Engineer: What surface does this nanobody cover on its target, a DUF3471 domain-containing protein from the Terrabacteria group?

The target sequence is: MVRRPTNRLPEYVGNYKAHAGIGMTVEVEEGKLMLTMNKAKIPLRSVEEDGFALNVGGNENVLRFTRDSQGNLNRINLGGMMPLIKEIAV

The starting nanobody is: QVQLQESGGGLVQAGGSLRLSCTTSGLTESINVISWFRQAPGEEREFVGAIIIRLGLADYADSVKGRFTISRDNAKNTFYLQMNSLKTEDTAVYYCAAYLADPDDPDGYTEYWGQGTQVTVSS

Predicted structure:
């Protein structure tokens, strides 16, 4: 396998939006992924490949990124909730 | 199936406040997201705000951020849109929508809509 299992945090960076109108921003800050939604900024902790835990109000949830057939990240799935689709930068 | 009923709309002067209600019935424990949208005559439907129920986190359109707040009363299966500092540009029919994830399709969802409630902000 030519891909290395290294820190690939920049691949997750982007704006993600659900059909319901909810949006999230994922950014890298000081070597960590941060999820931003409205006023909340929540650190994401790696728990598996493309899977990150987040804690909101004492409750832990898992956020999973999904890749297309080309290996490119194109969406977030948050614990069986509807998907948030990665927006194409303009 | 989910049924939604909006209420609380009406006429208010600019600078005033209103609280809209969205009362849910049916498969209410299966609802993942409640959203509010609005539509003025001749305009496309516009996102206002939404709450991810499991997380208790809300998101809002820039045009209403800081003025509108979504909240919930679990005892009544009711979601509220508190609208403060209203502007004439907020005049529209307001709709609530419920989104339920499809357990068999990670990309699938079902959406249910209320009939809407009119909000009119006069100068």

Analyst: It covers a largely nonpolar patch: target I22, M37 and L78 on strands, and A20, M81 and M82 in loops, with polar H19, N38, N61, R75 and N77 alongside. Numbering runs sequentially along each chain, without an antibody scheme. All structures and binding effects here are computed, and none has been tested experimentally. Each variant is compared with the parent, the best design so far.

Engineer: What does I52F do in the binder's CDR2?

Analyst: It ranks lower. I52 rests against target I22, M37 and M81, and phenylalanine reaches further, to M24 and L84. However, binder V33 loses target I22, and binder R54 loses its hydrogen bond to N61. The ring suits the greasy surroundings, but its bulk may displace its neighbors.

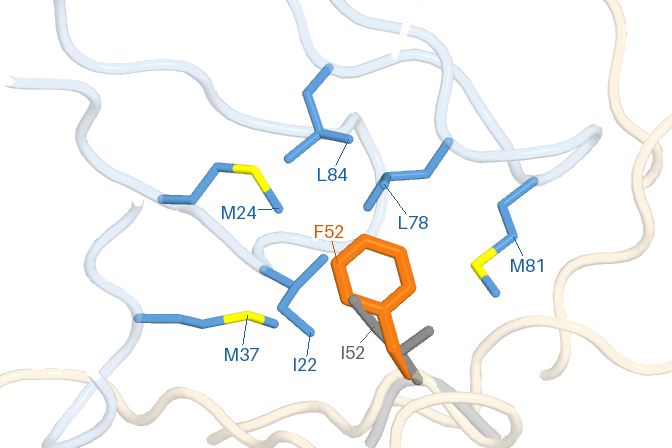
I52F near target I22, M24, M37 and M81, with the old side chain gray, the new one orange and target residues blue. Each close-up shows one of several predicted models, with close polar atoms joined by dashes; the description keeps to bonds found in a majority of the models.

Engineer: And A58T, further along CDR2?

Analyst: It is predicted to be neutral. Alanine and threonine both only graze target M37 and N38, so the added hydroxyl finds no evident partner. Framework F47 loses contact with target A20 at no apparent cost.

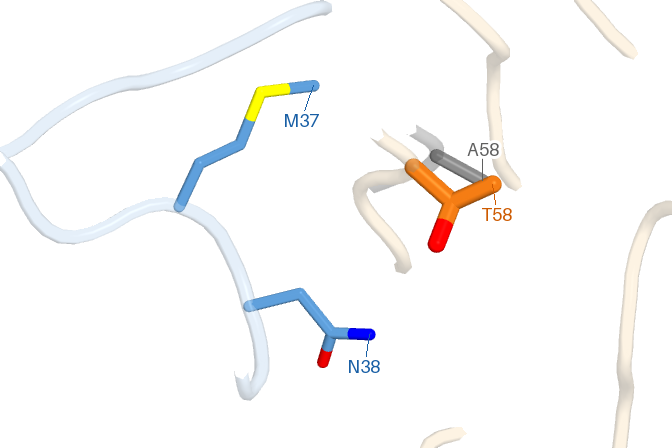
A58T beside target M37 and N38.

Engineer: What about I52A/Y99F, which changes CDR2 and CDR3 together?

Analyst: Predicted affinity rises, and this becomes the parent. A52 retains only target M81, while F99 keeps the tyrosine's contacts with A20 and M82 and adds H19. Binder V33 gains M81 and D107 settles against R75, although the R54 hydrogen bond to N61, the D59 contact with M37 and the Y60 contact with N38 disappear. Trimming side chains may improve the fit, but this variant cannot divide the credit between the substitutions.

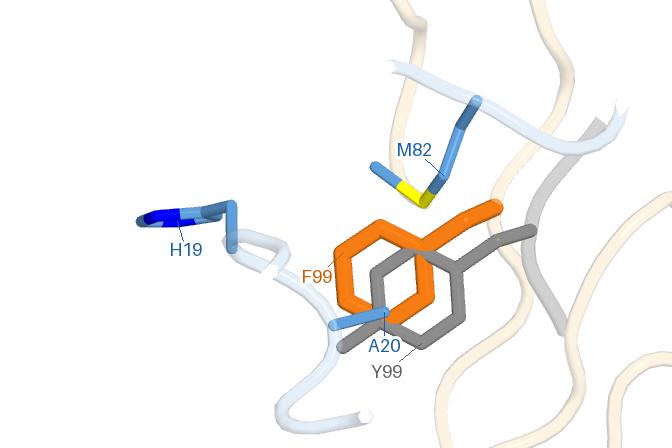
The Y99F substitution with target H19, A20 and M82.

Engineer: How does F99L compare with that parent?

Analyst: It ranks far lower. F99 lies against target H19, A20 and M82, whereas the leucine variant yields no reliable bound arrangement, so its contacts cannot be read. Leucine is hydrophobic too, which suggests that the ring's broad, flat shape matters.

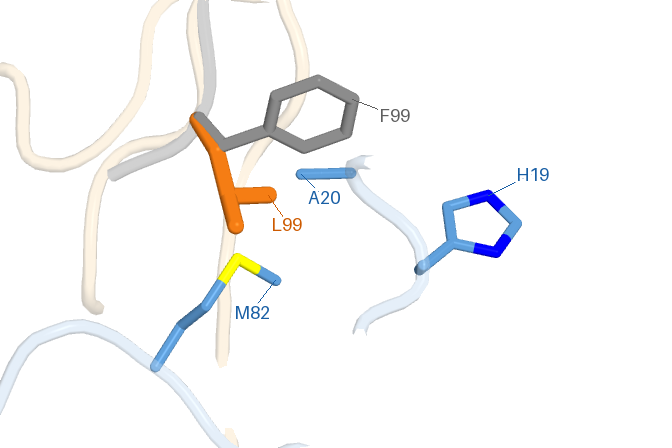
F99L superimposed on the parent's pose, with target H19, A20 and M82.

Engineer: What happens with D104E in CDR3?

Analyst: Computed binding stays about level. Neither acid makes lasting contact with the target, so lengthening the side chain while keeping its charge has little to affect.

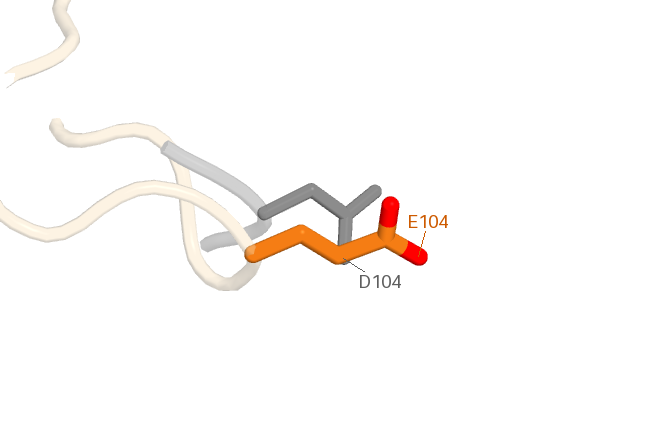
D104E, with no target residue near enough to draw.

Engineer: How does L57N/P106I fare, in CDR2 and CDR3?

Analyst: It is expected to be a weaker binder. L57 touches target M37 and V56, but asparagine keeps only M37, and binder L55 loses M81. Position 106 just brushes N77 and P83 with either residue. A polar amide may suit the nonpolar patch poorly, though removing proline could also loosen CDR3, and the effects are not separated.

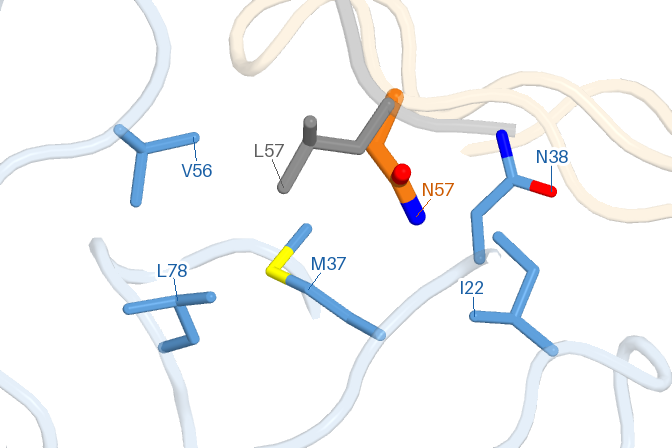
The L57N substitution among target I22, M37, N38, V56 and L78.

Engineer: What about R54K in CDR2?

Analyst: Predicted affinity is essentially unchanged. R54 has no persistent target contact in this parent, and lysine, also long and positive, makes none either.

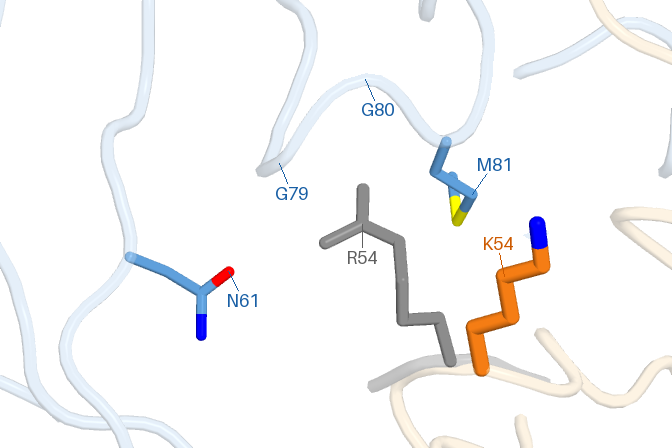
R54K near target N61, G79, G80 and M81.

Engineer: And A58Y, back at that CDR2 position?

Analyst: Computed binding goes up, so Y58 joins the parent. Where alanine only skims target M37 and N38, the backbone of Y58 hydrogen-bonds to N38. Binder N32 also gains a hydrogen bond to the backbone of M81. Neither bond involves the ring, so tyrosine may act indirectly, settling the loop in a way threonine does not.

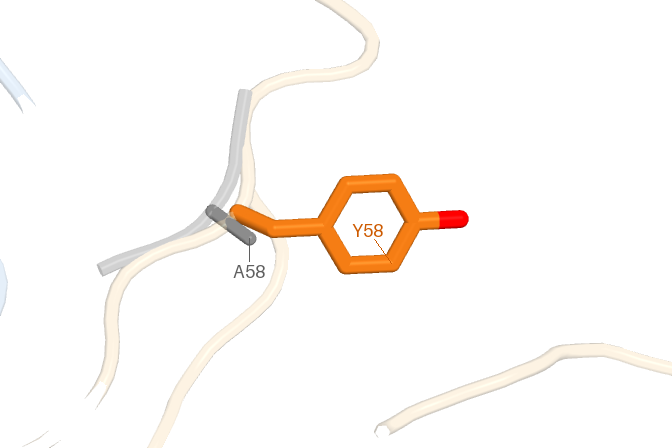
A58Y, with no target residue within drawing range.

Engineer: What does A52L do in CDR2?

Analyst: It is predicted to be strongly deleterious. Leucine adds target I22 and M37 to alanine's M81 contact, and binder N32, L55 and L57 pick up contacts with M81, N61 and I42, respectively. Yet N32 loses its hydrogen bond to M81, V33 loses A20, and L55 loses M81. The larger side chain seems to push the interface into a less favorable arrangement.

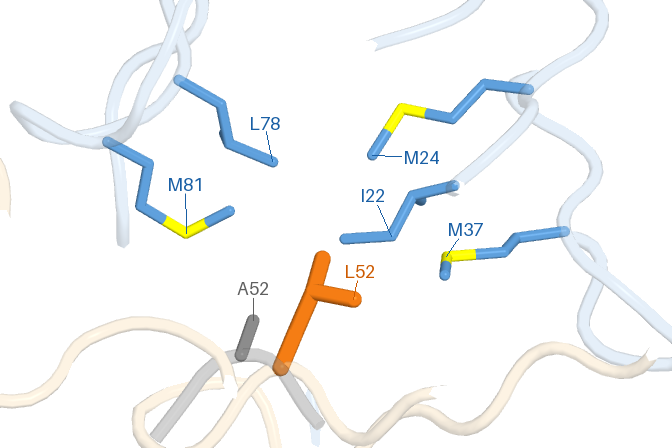
A52L among target I22, M24, M37, L78 and M81.

Engineer: How about N32S in CDR1?

Analyst: This variant ranks higher and becomes the parent, now carrying N32S/I52A/A58Y/Y99F. Asparagine and serine both hydrogen-bond to the backbone of target M81, so the contacts do not explain the gain. The shorter, less flexible serine might make that bond more easily.

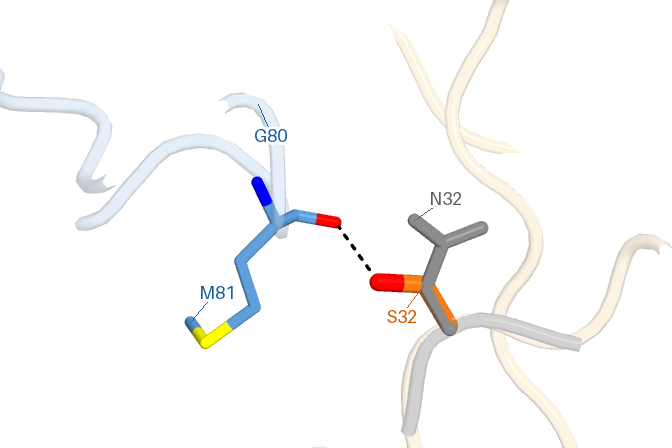
N32S beside target G80 and M81.

Engineer: What comes of S35M, also in CDR1?

Analyst: Predicted affinity falls sharply. S35 hydrogen-bonds to the backbone of target A20, and with methionine the complex cannot be modeled with confidence. Methionine lacks the hydroxyl and needs more room, and either difference could be responsible.

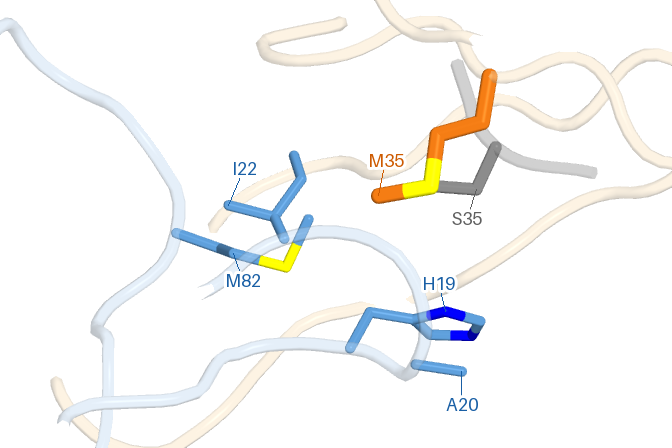
S35M with target H19, A20, I22 and M82.

Engineer: And V33W in the same loop?

Analyst: It is expected to be a much weaker binder. V33 nestles among target A20, I22, M81 and M82, while the tryptophan variant has no dependable placement on the target. A space that suits valine probably cannot take such a large ring system.

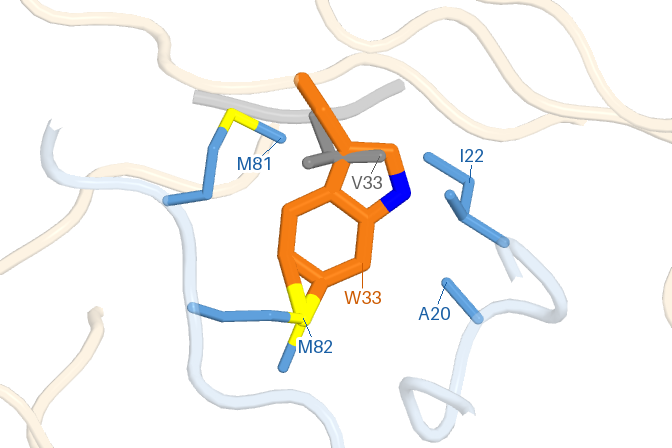
V33W among target A20, I22, M81 and M82.

Engineer: What does I51V change in CDR2?

Analyst: It ranks about level with the parent. Both residues make only glancing contact with target I22, so the missing carbon probably contributes little. Binder V33 loses its M81 contact without a clear penalty.

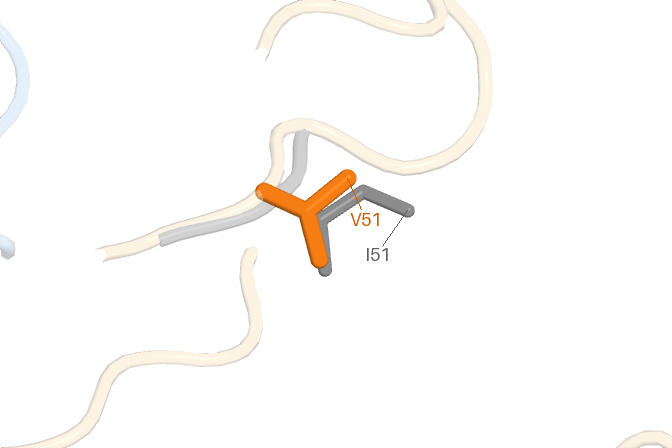
I51V, with no target residue close enough to show.

Engineer: What about A52I, which restores the starting residue?

Analyst: Computed binding goes down steeply. Isoleucine reaches target I22 and M37 as well as M81, while binder L55 gains N61, D59 gains M37 and A101 gains M81. But S32 loses its hydrogen bond to M81, V33 loses M82, and D59 loses I22. This isolates position 52 and supports alanine, at least in this parent. With the phenylalanine and leucine results, it suggests that bulk here disturbs neighboring contacts worth more than those it adds.

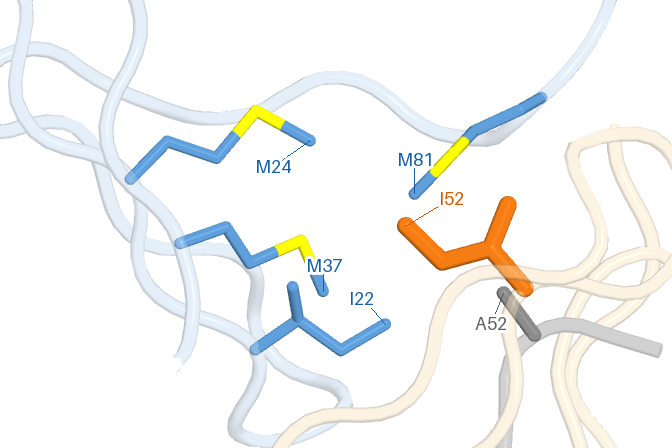
A52I among target I22, M24, M37 and M81.

Engineer: How does V33F do in CDR1?

Analyst: It ranks far lower. Phenylalanine keeps valine's contacts with target A20, I22, M81 and M82 and adds A18, while binder S32 and A101 come to lean on M81. However, the hydrogen bonds from S32 to M81 and from R54 to N61 vanish, as does binder Y109's contact with P83. As with tryptophan, excess size is the likely problem.

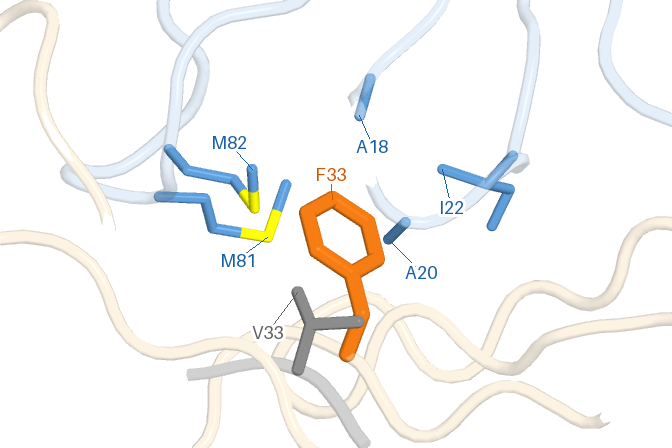
V33F with target A18, A20, I22, M81 and M82.

Engineer: What is the effect of P106R in CDR3?

Analyst: The substitution is predicted to be neutral. The backbone hydrogen bond to target N77 survives, and arginine adds packing against N77 and R64. It also brings its positive charge close to that of R64, so repulsion may cancel any benefit.

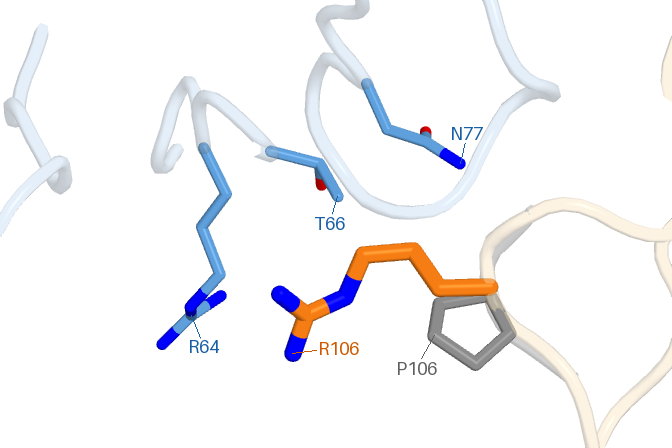
P106R near target R64, T66 and N77.

Engineer: And L57F/F99I, in CDR2 and CDR3?

Analyst: Predicted affinity falls a long way. F57 adds target I22 to leucine's M37 contact, while I99 keeps A20 and M82 but lets go of H19. Binder Y109 also loses H19, V33 loses A20, and D59 loses I22. Removing the ring at 99 is a plausible cause given F99L, but L57F may contribute.

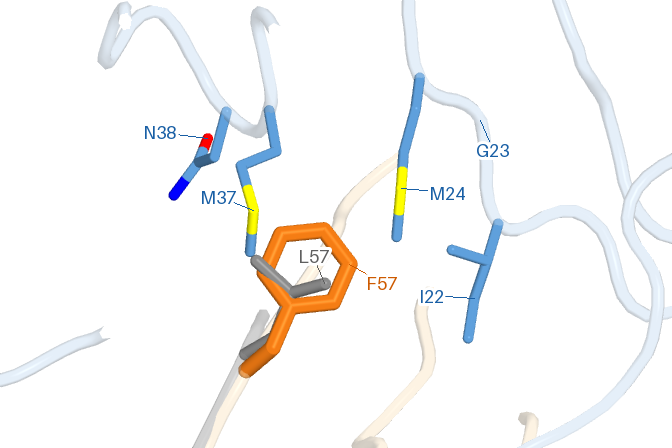
The L57F substitution with target I22, G23, M24, M37 and N38.

Engineer: What does D107E do in CDR3?

Analyst: Computed binding hardly moves. D107 lies against target R75, and the longer glutamate keeps that contact and forms a salt bridge with it. Such a pair may gain little because both charges must give up favorable interactions with water.

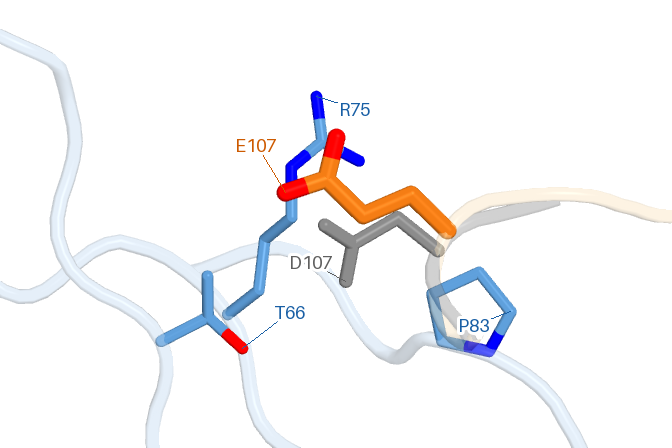
D107E near target T66, R75 and P83.

Engineer: Which design comes out best overall?

Analyst: The one carrying N32S/I52A/A58Y/Y99F. It ranks far higher than the starting nanobody, and its interface is predicted with confidence.

Its sequence is: QVQLQESGGGLVQAGGSLRLSCTTSGLTESISVISWFRQAPGEEREFVGAIAIRLGLYDYADSVKGRFTISRDNAKNTFYLQMNSLKTEDTAVYYCAAFLADPDDPDGYTEYWGQGTQVTVSS

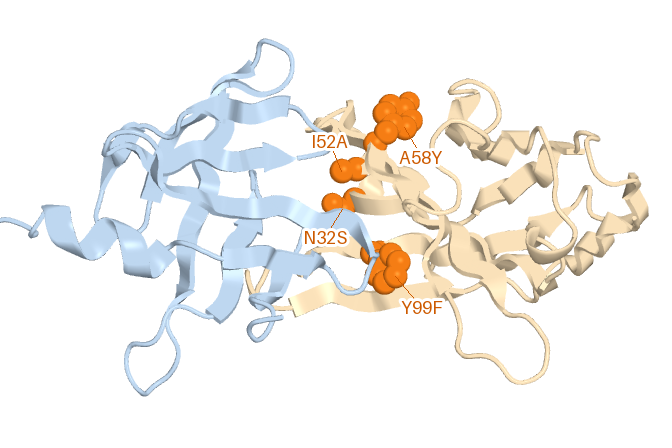
The whole final complex, with the target pale blue, the binder pale orange and side chains that differ from the start as orange spheres.

Engineer: So what does this target want from a binder?

Analyst: The predictions favor a close fit around target H19, A20, I22, M81 and M82. On the binder, that means compact valine at 33, alanine at 52 and an aromatic ring at 99, with phenylalanine in the best design. Small polar side chains are favored at 32 and 35, where serines hydrogen-bond to the backbones of target M81 and A20. Tyrosine is favored at 58, apparently through an indirect effect.

Binder F37, F47, A50, L55 and Y109 supply further packing, and D59 bonds to the backbone of target G23, though none is tested by substitution. Leucine at 57 is reasonable against target M37, but its replacements appear only in paired substitutions. Positions 51, 54, 104, 106 and 107 tolerate the single substitutions tried, with no predicted gain even from an added salt bridge.

The predictions argue against large rings at 33, methionine at 35, bulky hydrophobic residues at 52 and aliphatic replacements at 99. Above all, they disfavor enlarging a side chain to reach more of the target when that costs its neighbors their packing and hydrogen bonds.